# Nanobody variants against S-adenosylmethionine decarboxylase proenzyme

The nanobody covers a mostly helical surface of S-adenosylmethionine decarboxylase proenzyme from Bacillaceae, where aromatic and aliphatic side chains lie among charged ones. In the starting design, CDR1 and CDR2 meet a helix near the target's N-terminus, while CDR3 reaches a second helix and runs along the C-terminal segment.

Target sequence: MIIQGKHIIIDAFECDALHLNNITYLEALCNKAAMDAGMEVLNSYFYPFQPQGLTGFLLLSTSHLSIHTWPEERYASLDFYTCGDQDLTAQVDFLIRGLSTKKAMVYSMERGVSQPQLVKFNEMTAFDHLKEKTSQELDS

Starting nanobody sequence: QLQLVESGGGLVQAGGSMRLSCAASGSIIDYFMGWHRQAPGKQRELVAAIVDSFRNYDDSVKGRFTISRDNTKNTVYLQMNSLKVEDTAVYYCARYDLSKDPQIYWGQGTQVTVSS

Co-folded model of the target and the binder:
Amino acid sequence: MIIQGKHIIIDAFECDALHLNNITYLEALCNKAAMDAGMEVLNSYFYPFQPQGLTGFLLLSTSHLSIHTWPEERYASLDFYTCGDQDLTAQVDFLIRGLSTKKAMVYSMERGVSQPQLVKFNEMTAFDHLKEKTSQELDS
Amino acid sequence: QLQLVESGGGLVQAGGSMRLSCAASGSIIDYFMGWHRQAPGKQRELVAAIVDSFRNYDDSVKGRFTISRDNTKNTVYLQMNSLKVEDTAVYYCARYDLSKDPQIYWGQGTQVTVSS
């Protein structure tokens, strides 16, 4: 029997501290990433800490997505596990951009394979930041 | 060029209800949509968000506000019940595009004033 999964671990550095402390935003961000990956969100829970920071977890069908934030360090730690061979690159990029991350370390490994797999990692740099536009700024 | 137009604001007594609408000139399908508010002298804050079937709220409005949408009309709604004086703010609709060229599109805002 071949059981295959993919486990993606993300260290996101130099994020926007306000985003990292916004539970309403982060829960919505994580839910969209999971849904865009075609995953069913069975439940989620996000717990805010005092004075700031949070831990969040999405229970997905045979999968999970978790996030831990330290706004004071502008750092977030994310785990994204999926059953199967889905390509999660778009969702990883989406999460990194939604946190306004300047630098990320992304580790990946295959799970449930019959042979040992080396952990792979990539350094990613996200240069694009959220741009803001209003209806009145675009007079035409 | 995307336009977001909020409507439905005004004056209401504490304990009352109000429904805000945000009409988009383009599709809202598959986008992260949010309602933000900004009280005088305060930072703009996200109070409600909707993406696909998921809805979430800031703790200050949870149980009192409901976000919804009509994709066929490209419109997002915010139903506000049990309004309090501290809900007084300009309310802004936003569409987040977080994929290729990340952008937040804002409406011009609608004033909500809750009197005691």
């Amino acid at each position: 029997m071949i059981i295959q999964g993919k486990h993606i671990i993300i260290d996101a550095f130099e994020c926007d501290a306000l985003h990292l402390n916004n539970i309403t935003y982060l829960e919505a961000l994580c839910n969209k990433a999971a849904m865009d990956a075609g995953m069913e969100v069975l439940n989620s829970y996000f717990y805010p800490f005092q004075p700031q920071g949070l831990t969040g977890f999405l229970l997905l069908s045979t999968s999970h997505l978790s996030i831990h934030t330290w706004p004071e360090e502008r750092y977030a730690s994310l785990d994204f596990y999926t059953c199967g061979d889905q390509d999660l690159t778009a969702q990883v990029d989406f999460l990194i951009r939604g946190l306004s991350t300047k630098k990320a370390m992304v580790y990946s490994m295959e799970r449930g394979v019959s042979q040992p797999q080396l952990v792979k990692f990539n350094e990613m740099t996200a240069f694009d930041h959220l741009k803001e536009k209003t209806s009145q700024e675009l007079d035409s | 060029q995307l336009q977001l137009v909020e409507s439905g604001g005004g004056l209401v007594q504490a304990g009352g209800s109000m429904r805000l609408s945000c009409a988009a000139s383009g599709s809202i399908i598959d986008y992260f949509m949010g309602w933000h508010r900004q009280a005088p002298g305060k930072q703009r804050e996200l109070v409600a968000a909707i993406v696909d079937s998921f809805r979430n709220y800031d703790d200050s409005v949870k149980g009192r506000f409901t976000i919804s949408r009509d994709n066929t009309k490209n419109t997002v709604y915010l139903q506000m019940n049990s309004l309090k004086v501290e809900d007084t703010a300009v309310y802004y609709c936003a569409r987040y595009d977080l994929s290729k060229d990340p952008q937040i599109y804002w409406g011009q805002g609608t004033q909500v004033t809750v009197s005691s």

All structures and binding changes described here are computational predictions, not experimental observations. Numbering is sequential along each chain and follows no antibody scheme. Each variant is made from and compared with the reference, the best design up to that point, which at first is the starting design.

Variant 1. In this model, Y96G with D101I appears to leave the binder far worse at binding the target. In the reference, CDR3 residue Tyr96 rests against target Tyr25, and binder Asp101 forms a salt bridge with target Lys131. The mutations remove both the ring and the charge, and the variant cannot be placed reliably on the target. Either loss could be responsible, and neither mutation is kept.

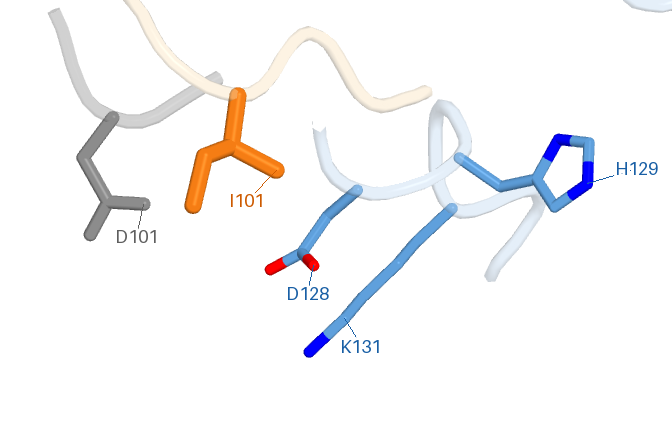
D101I near target Asp128, His129 and Lys131, with the old side chain in gray, the new one in orange and target residues in blue. The close-ups each come from a single predicted structure, whose polar contacts are dashed; some don't hold up in repeat predictions, and the text doesn't count them.

Variant 2. Adding F54Y to the binder is expected to weaken binding. Phe54 in CDR2 lies against target Glu27, Ala28, Asn31 and Met35. Tyrosine adds only a hydroxyl, which may be hard to accommodate against the helix, but the variant's placement is too uncertain to confirm this. Phe54 stays.

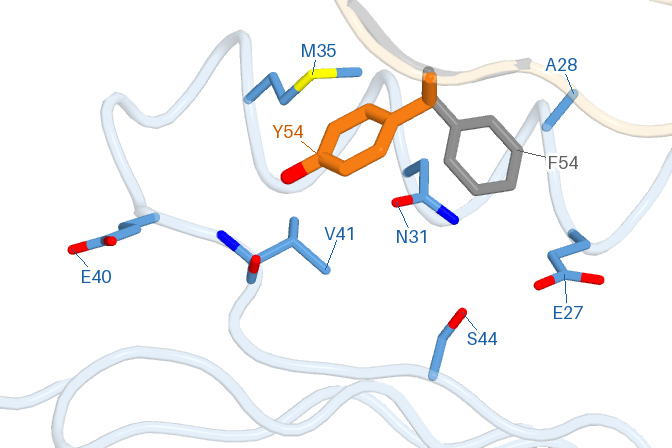
F54Y, overlaid on the reference pose, with target Glu27, Ala28, Asn31 and Met35.

Variant 3. The prediction for F32I is a large gain in affinity. Phe32 in CDR1 touches target Tyr25 and Ala28, whereas isoleucine touches Ala28 and Leu29. Binder Asp30 also gains a salt bridge with target Lys32, and binder Asn56 loses its hydrogen bond to the backbone of target Thr24. The compact, branched side chain probably fits this part of the helix better than a ring does. This variant becomes the reference.

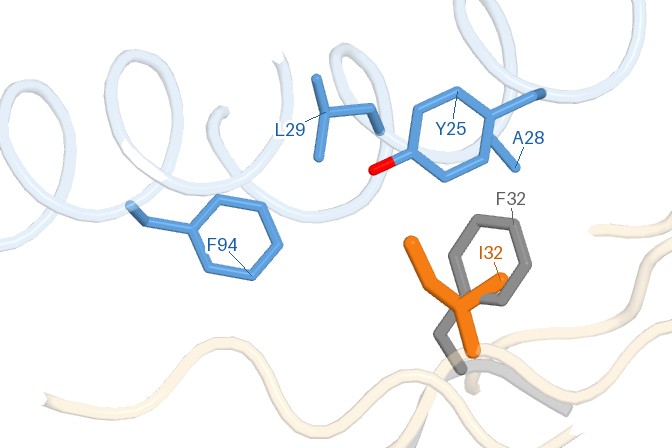
F32I with target Tyr25, Ala28, Leu29 and Phe94.

Variant 4. Introducing I32M is predicted to lower binding. Methionine gives up target Leu29 and returns to Tyr25 and Ala28, the partners of the original phenylalanine. Binder Asn56 regains its bond to target Thr24, but binder Asp30 and Asp52 lose salt bridges with target Lys32. All three residues tried here are hydrophobic, so shape seems to decide among them. Ile32 is retained.

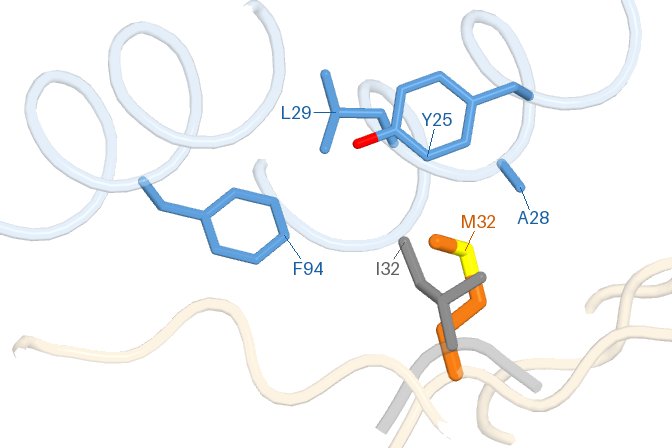
I32M with target Tyr25, Ala28, Leu29 and Phe94.

Variant 5. With D58F and L98R together, the modelled binder is far worse at binding the target. Asp58 in CDR2 only grazes target Thr24, while Leu98 in CDR3 sits against target Phe94, Gly98 and Leu130. No dependable pose emerges for the variant. A charge in that nonpolar patch is a plausible cause, although the effects of the two mutations cannot be separated. Both are dropped.

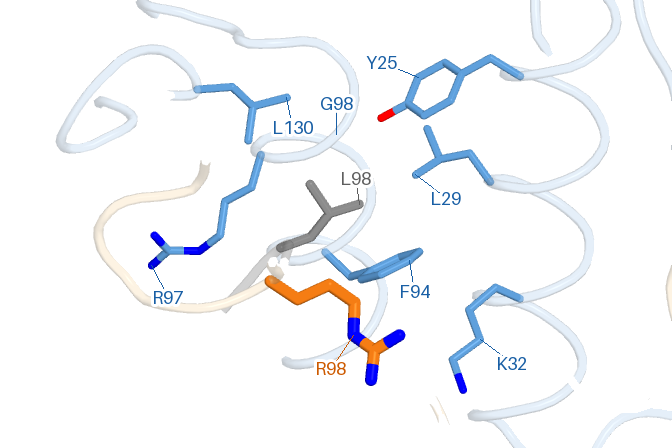
L98R, overlaid on the reference pose, with target Phe94, Arg97, Gly98 and Leu130.

Variant 6. Adding L98F should, by the model's estimate, make binding weaker. Phenylalanine keeps the leucine's partners and also reaches target Tyr25, Leu29 and Arg97. Meanwhile, target Lys32 gains contact with binder Ile32 and loses its salt bridge with binder Asp30. The ring touches more of the target, but its bulk may disturb the fit nearby. The reference keeps Leu98.

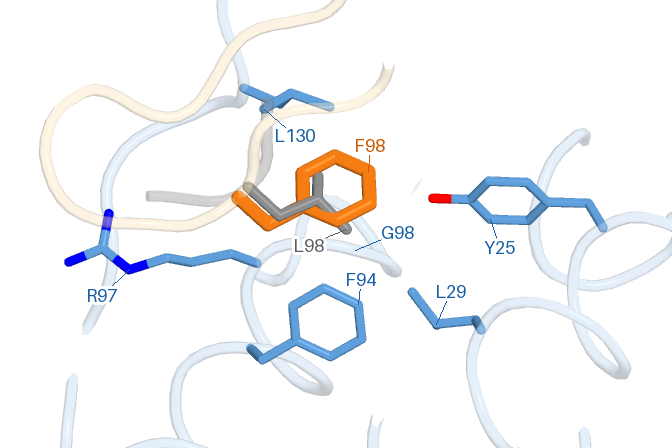
L98F with target Tyr25, Leu29, Phe94, Arg97, Gly98 and Leu130.

Variant 7. D58V is computed to be roughly affinity-neutral. Valine, like aspartate, makes only glancing contact with target Thr24, which suggests that the charge at this CDR2 position matters little. Binder Val51 gains contact with target Ala28, while binder Asp30 loses its salt bridge with target Lys32 and binder Ser99 its backbone hydrogen bond to target Arg97. The reference is unchanged.

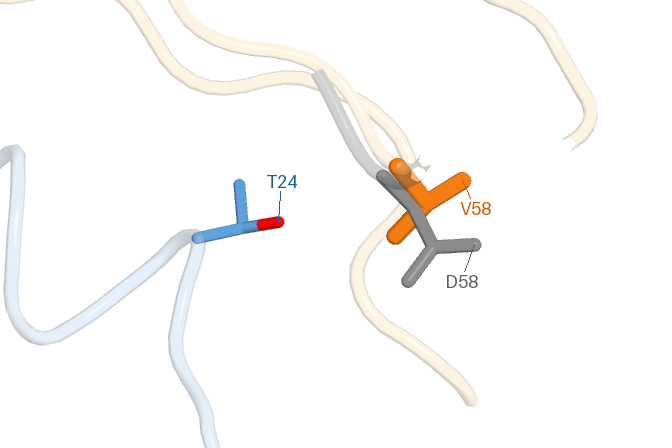
D58V beside target Thr24.

Variant 8. Introducing D52F is predicted to lower binding sharply. Asp52 in CDR2 forms a salt bridge with target Lys32 and touches Met35, though it also lies near the like charge of target Asp36. Phenylalanine removes both the attraction and the repulsion, and the variant has no trustworthy pose. A rigid ring may be too bulky for this site. Asp52 stays.

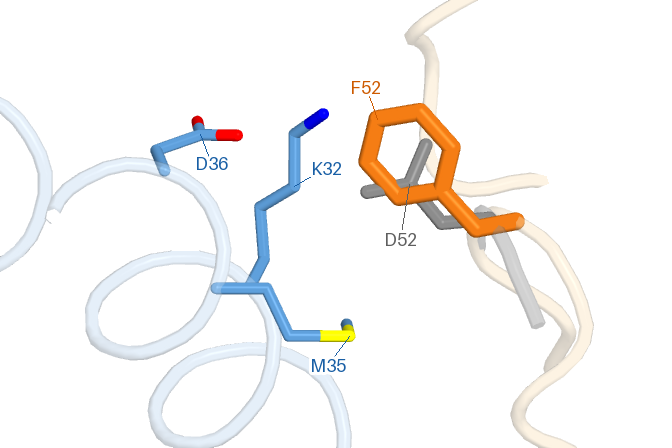
D52F, overlaid on the reference pose, with target Lys32, Met35 and Asp36.

Variant 9. In this model, F54R with P102L appears to leave the binder much less able to bind. In the reference, binder Phe54 covers target Glu27, Ala28 and Asn31. Pro102 in CDR3 touches target Arg97 and Leu130, and its backbone pairs with that of target Lys131. The variant's position is uncertain, so lost aromatic packing and a looser CDR3 both remain possible causes. Neither mutation is carried forward.

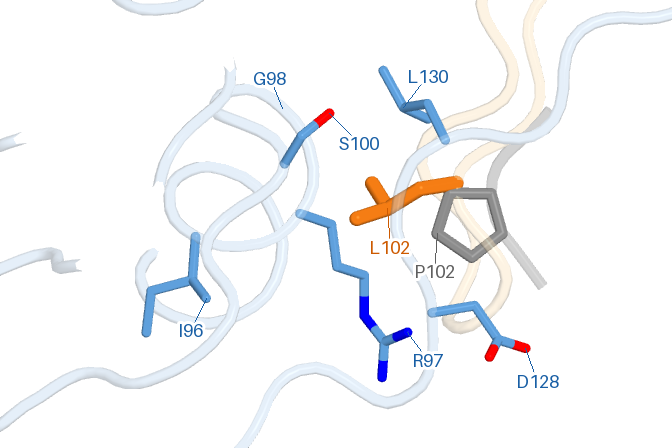
P102L, overlaid on the reference pose, with target Arg97, Gly98, Asp128 and Leu130.

Variant 10. Adding Y96K is expected to make binding far weaker. A flexible, charged chain replaces the CDR3 ring that lies against target Tyr25, and the model no longer places the binder with confidence. Because this mutation comes alone, it points to the importance of Tyr96 itself, probably for aromatic packing. The tyrosine is retained.

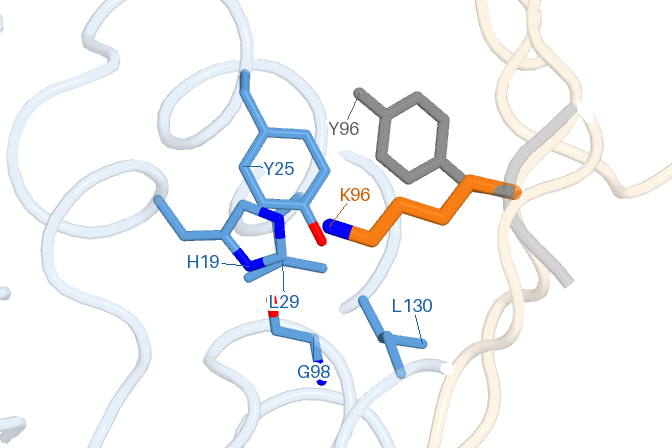
Y96K, overlaid on the reference pose, with target His19, Tyr25 and Leu29.

Variant 11. K100E with Y105R is predicted to be affinity-enhancing. In CDR3, Lys100 makes a backbone hydrogen bond to target Arg97, whereas Glu100 lies against target Lys133 and forms a salt bridge with it. Binder Tyr105 touches that same lysine, but Arg105 finds no stable partner on the target. Elsewhere, binder Gln1 reaches target Leu138, binder Asn56 regains its bond to the target Thr24 backbone, and binder Asp30 loses its salt bridge with target Lys32. The new charge pair may explain the gain, but neither mutation is tested alone. Both enter the reference.

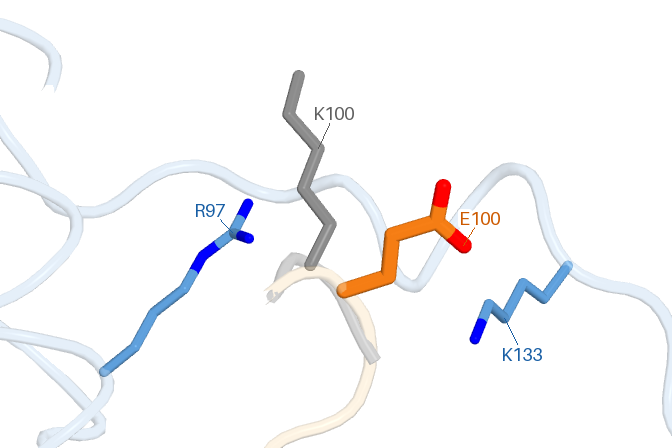
K100E with target Arg97 and Lys133, the earlier binder overlaid on the variant's pose.

Variant 12. Introducing F54V lowers predicted binding by a large margin. Valine contacts target Asn31 and Met35 but no longer covers Glu27 and Ala28. Nearby, binder Asn56 leaves target Thr24 and bonds to the backbone of Ala28, and binder Gln1 loses target Leu138. Valine is hydrophobic but is probably too short to span the helix surface as the ring does. Phe54 remains.

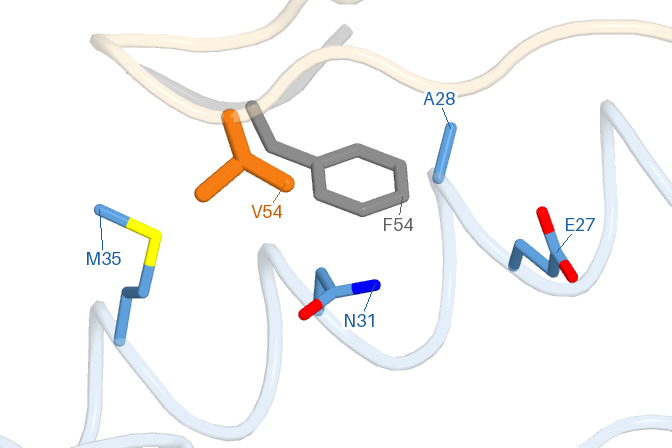
F54V with target Glu27, Ala28, Asn31 and Met35.

Variant 13. In this model, N56A appears to leave the binder better at binding the target. Asn56 in CDR2 touches target Thr24 and Glu27 and hydrogen-bonds to both. Alanine keeps only the packing against Glu27, and binder Gln1 loses target Leu138, so the contacts do not explain the gain. Possibly the amide's hydrogen bonds fail to repay the cost of removing it from water. This variant becomes the reference.

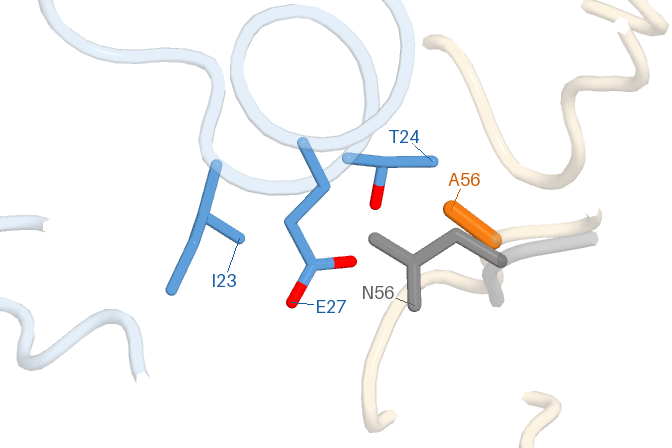
N56A with target Ile23, Thr24 and Glu27.

Variant 14. Adding D58L is expected to make little difference to binding. The binder shifts on the target, but leucine keeps the backbone hydrogen bond that Asp58 makes to target Thr24. A main-chain contact needs no particular side chain, which may be why both leucine and valine are tolerated. The mutation is not adopted.

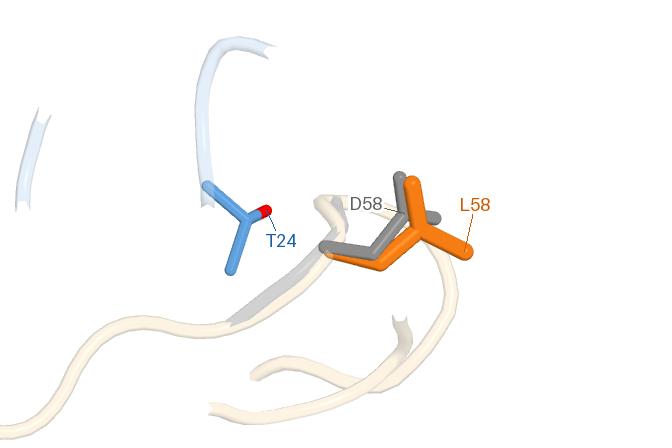
D58L beside target Thr24, the earlier binder overlaid on the variant's pose.

Variant 15. The prediction for D52M is essentially unchanged affinity. Methionine gives up the salt bridge with target Lys32, removes the like charge near Asp36 and rests against Met35. Binder Ile32 also gains contact with target Lys32. These effects may cancel, and they suggest that the cost of phenylalanine here comes from its shape more than from the missing charge. The reference keeps Asp52.

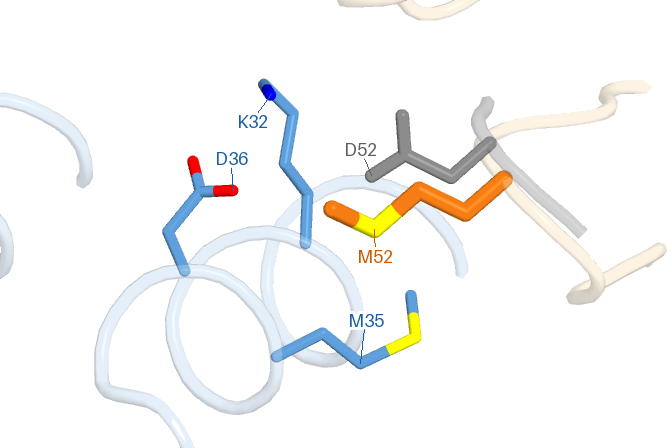
D52M with target Lys32, Met35 and Asp36.

Variant 16. Introducing A56K is predicted to reduce binding greatly. Alanine touches only target Glu27, while lysine also reaches Thr24 and forms a salt bridge with Glu27. These apparently favorable contacts do not account for the loss. With alanine ahead of both asparagine and lysine, the position seems to prefer a small side chain that is easy to bury. Ala56 stays.

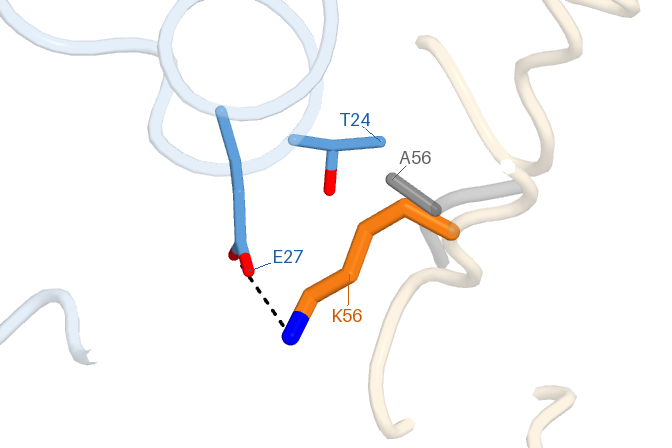
A56K with target Thr24 and Glu27.

The best design overall is variant 13, which carries F32I, N56A, K100E and Y105R. It is predicted to bind far better than the starting design, and its interface is modelled with confidence.

Final nanobody sequence: QLQLVESGGGLVQAGGSMRLSCAASGSIIDYIMGWHRQAPGKQRELVAAIVDSFRAYDDSVKGRFTISRDNTKNTVYLQMNSLKVEDTAVYYCARYDLSEDPQIRWGQGTQVTVSS

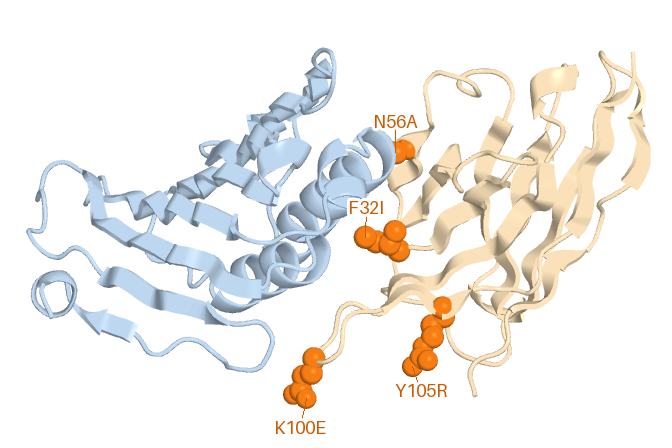
The final complex, with the target in pale blue, the binder in pale orange and the side chains that differ from the start as orange spheres.

The predictions favor a binder that meets the target's helices with closely fitting, mostly nonpolar side chains. Binder position 32 does best with a branched isoleucine against target Ala28 and Leu29, and position 54 with phenylalanine across target Glu27, Ala28, Asn31 and Met35. Position 56 favors a small alanine beside target Glu27. In CDR3, the favored residues are the aromatic Tyr96 on target Tyr25 and the medium-sized Leu98 on target Phe94 and Gly98. Binder Glu100 and Arg105 are supported only as a pair, and neither appears among the final design's contacts. There is more freedom at binder position 52, which accepts aspartate or methionine, and at 58, which accepts aspartate, valine or leucine.

The predictions disfavor phenylalanine at binder positions 32, 52 and 98, methionine at 32, tyrosine or valine at 54, and lysine at 56 or 96. On this surface, side-chain size and shape appear to be a better guide to predicted affinity than added contacts or salt bridges.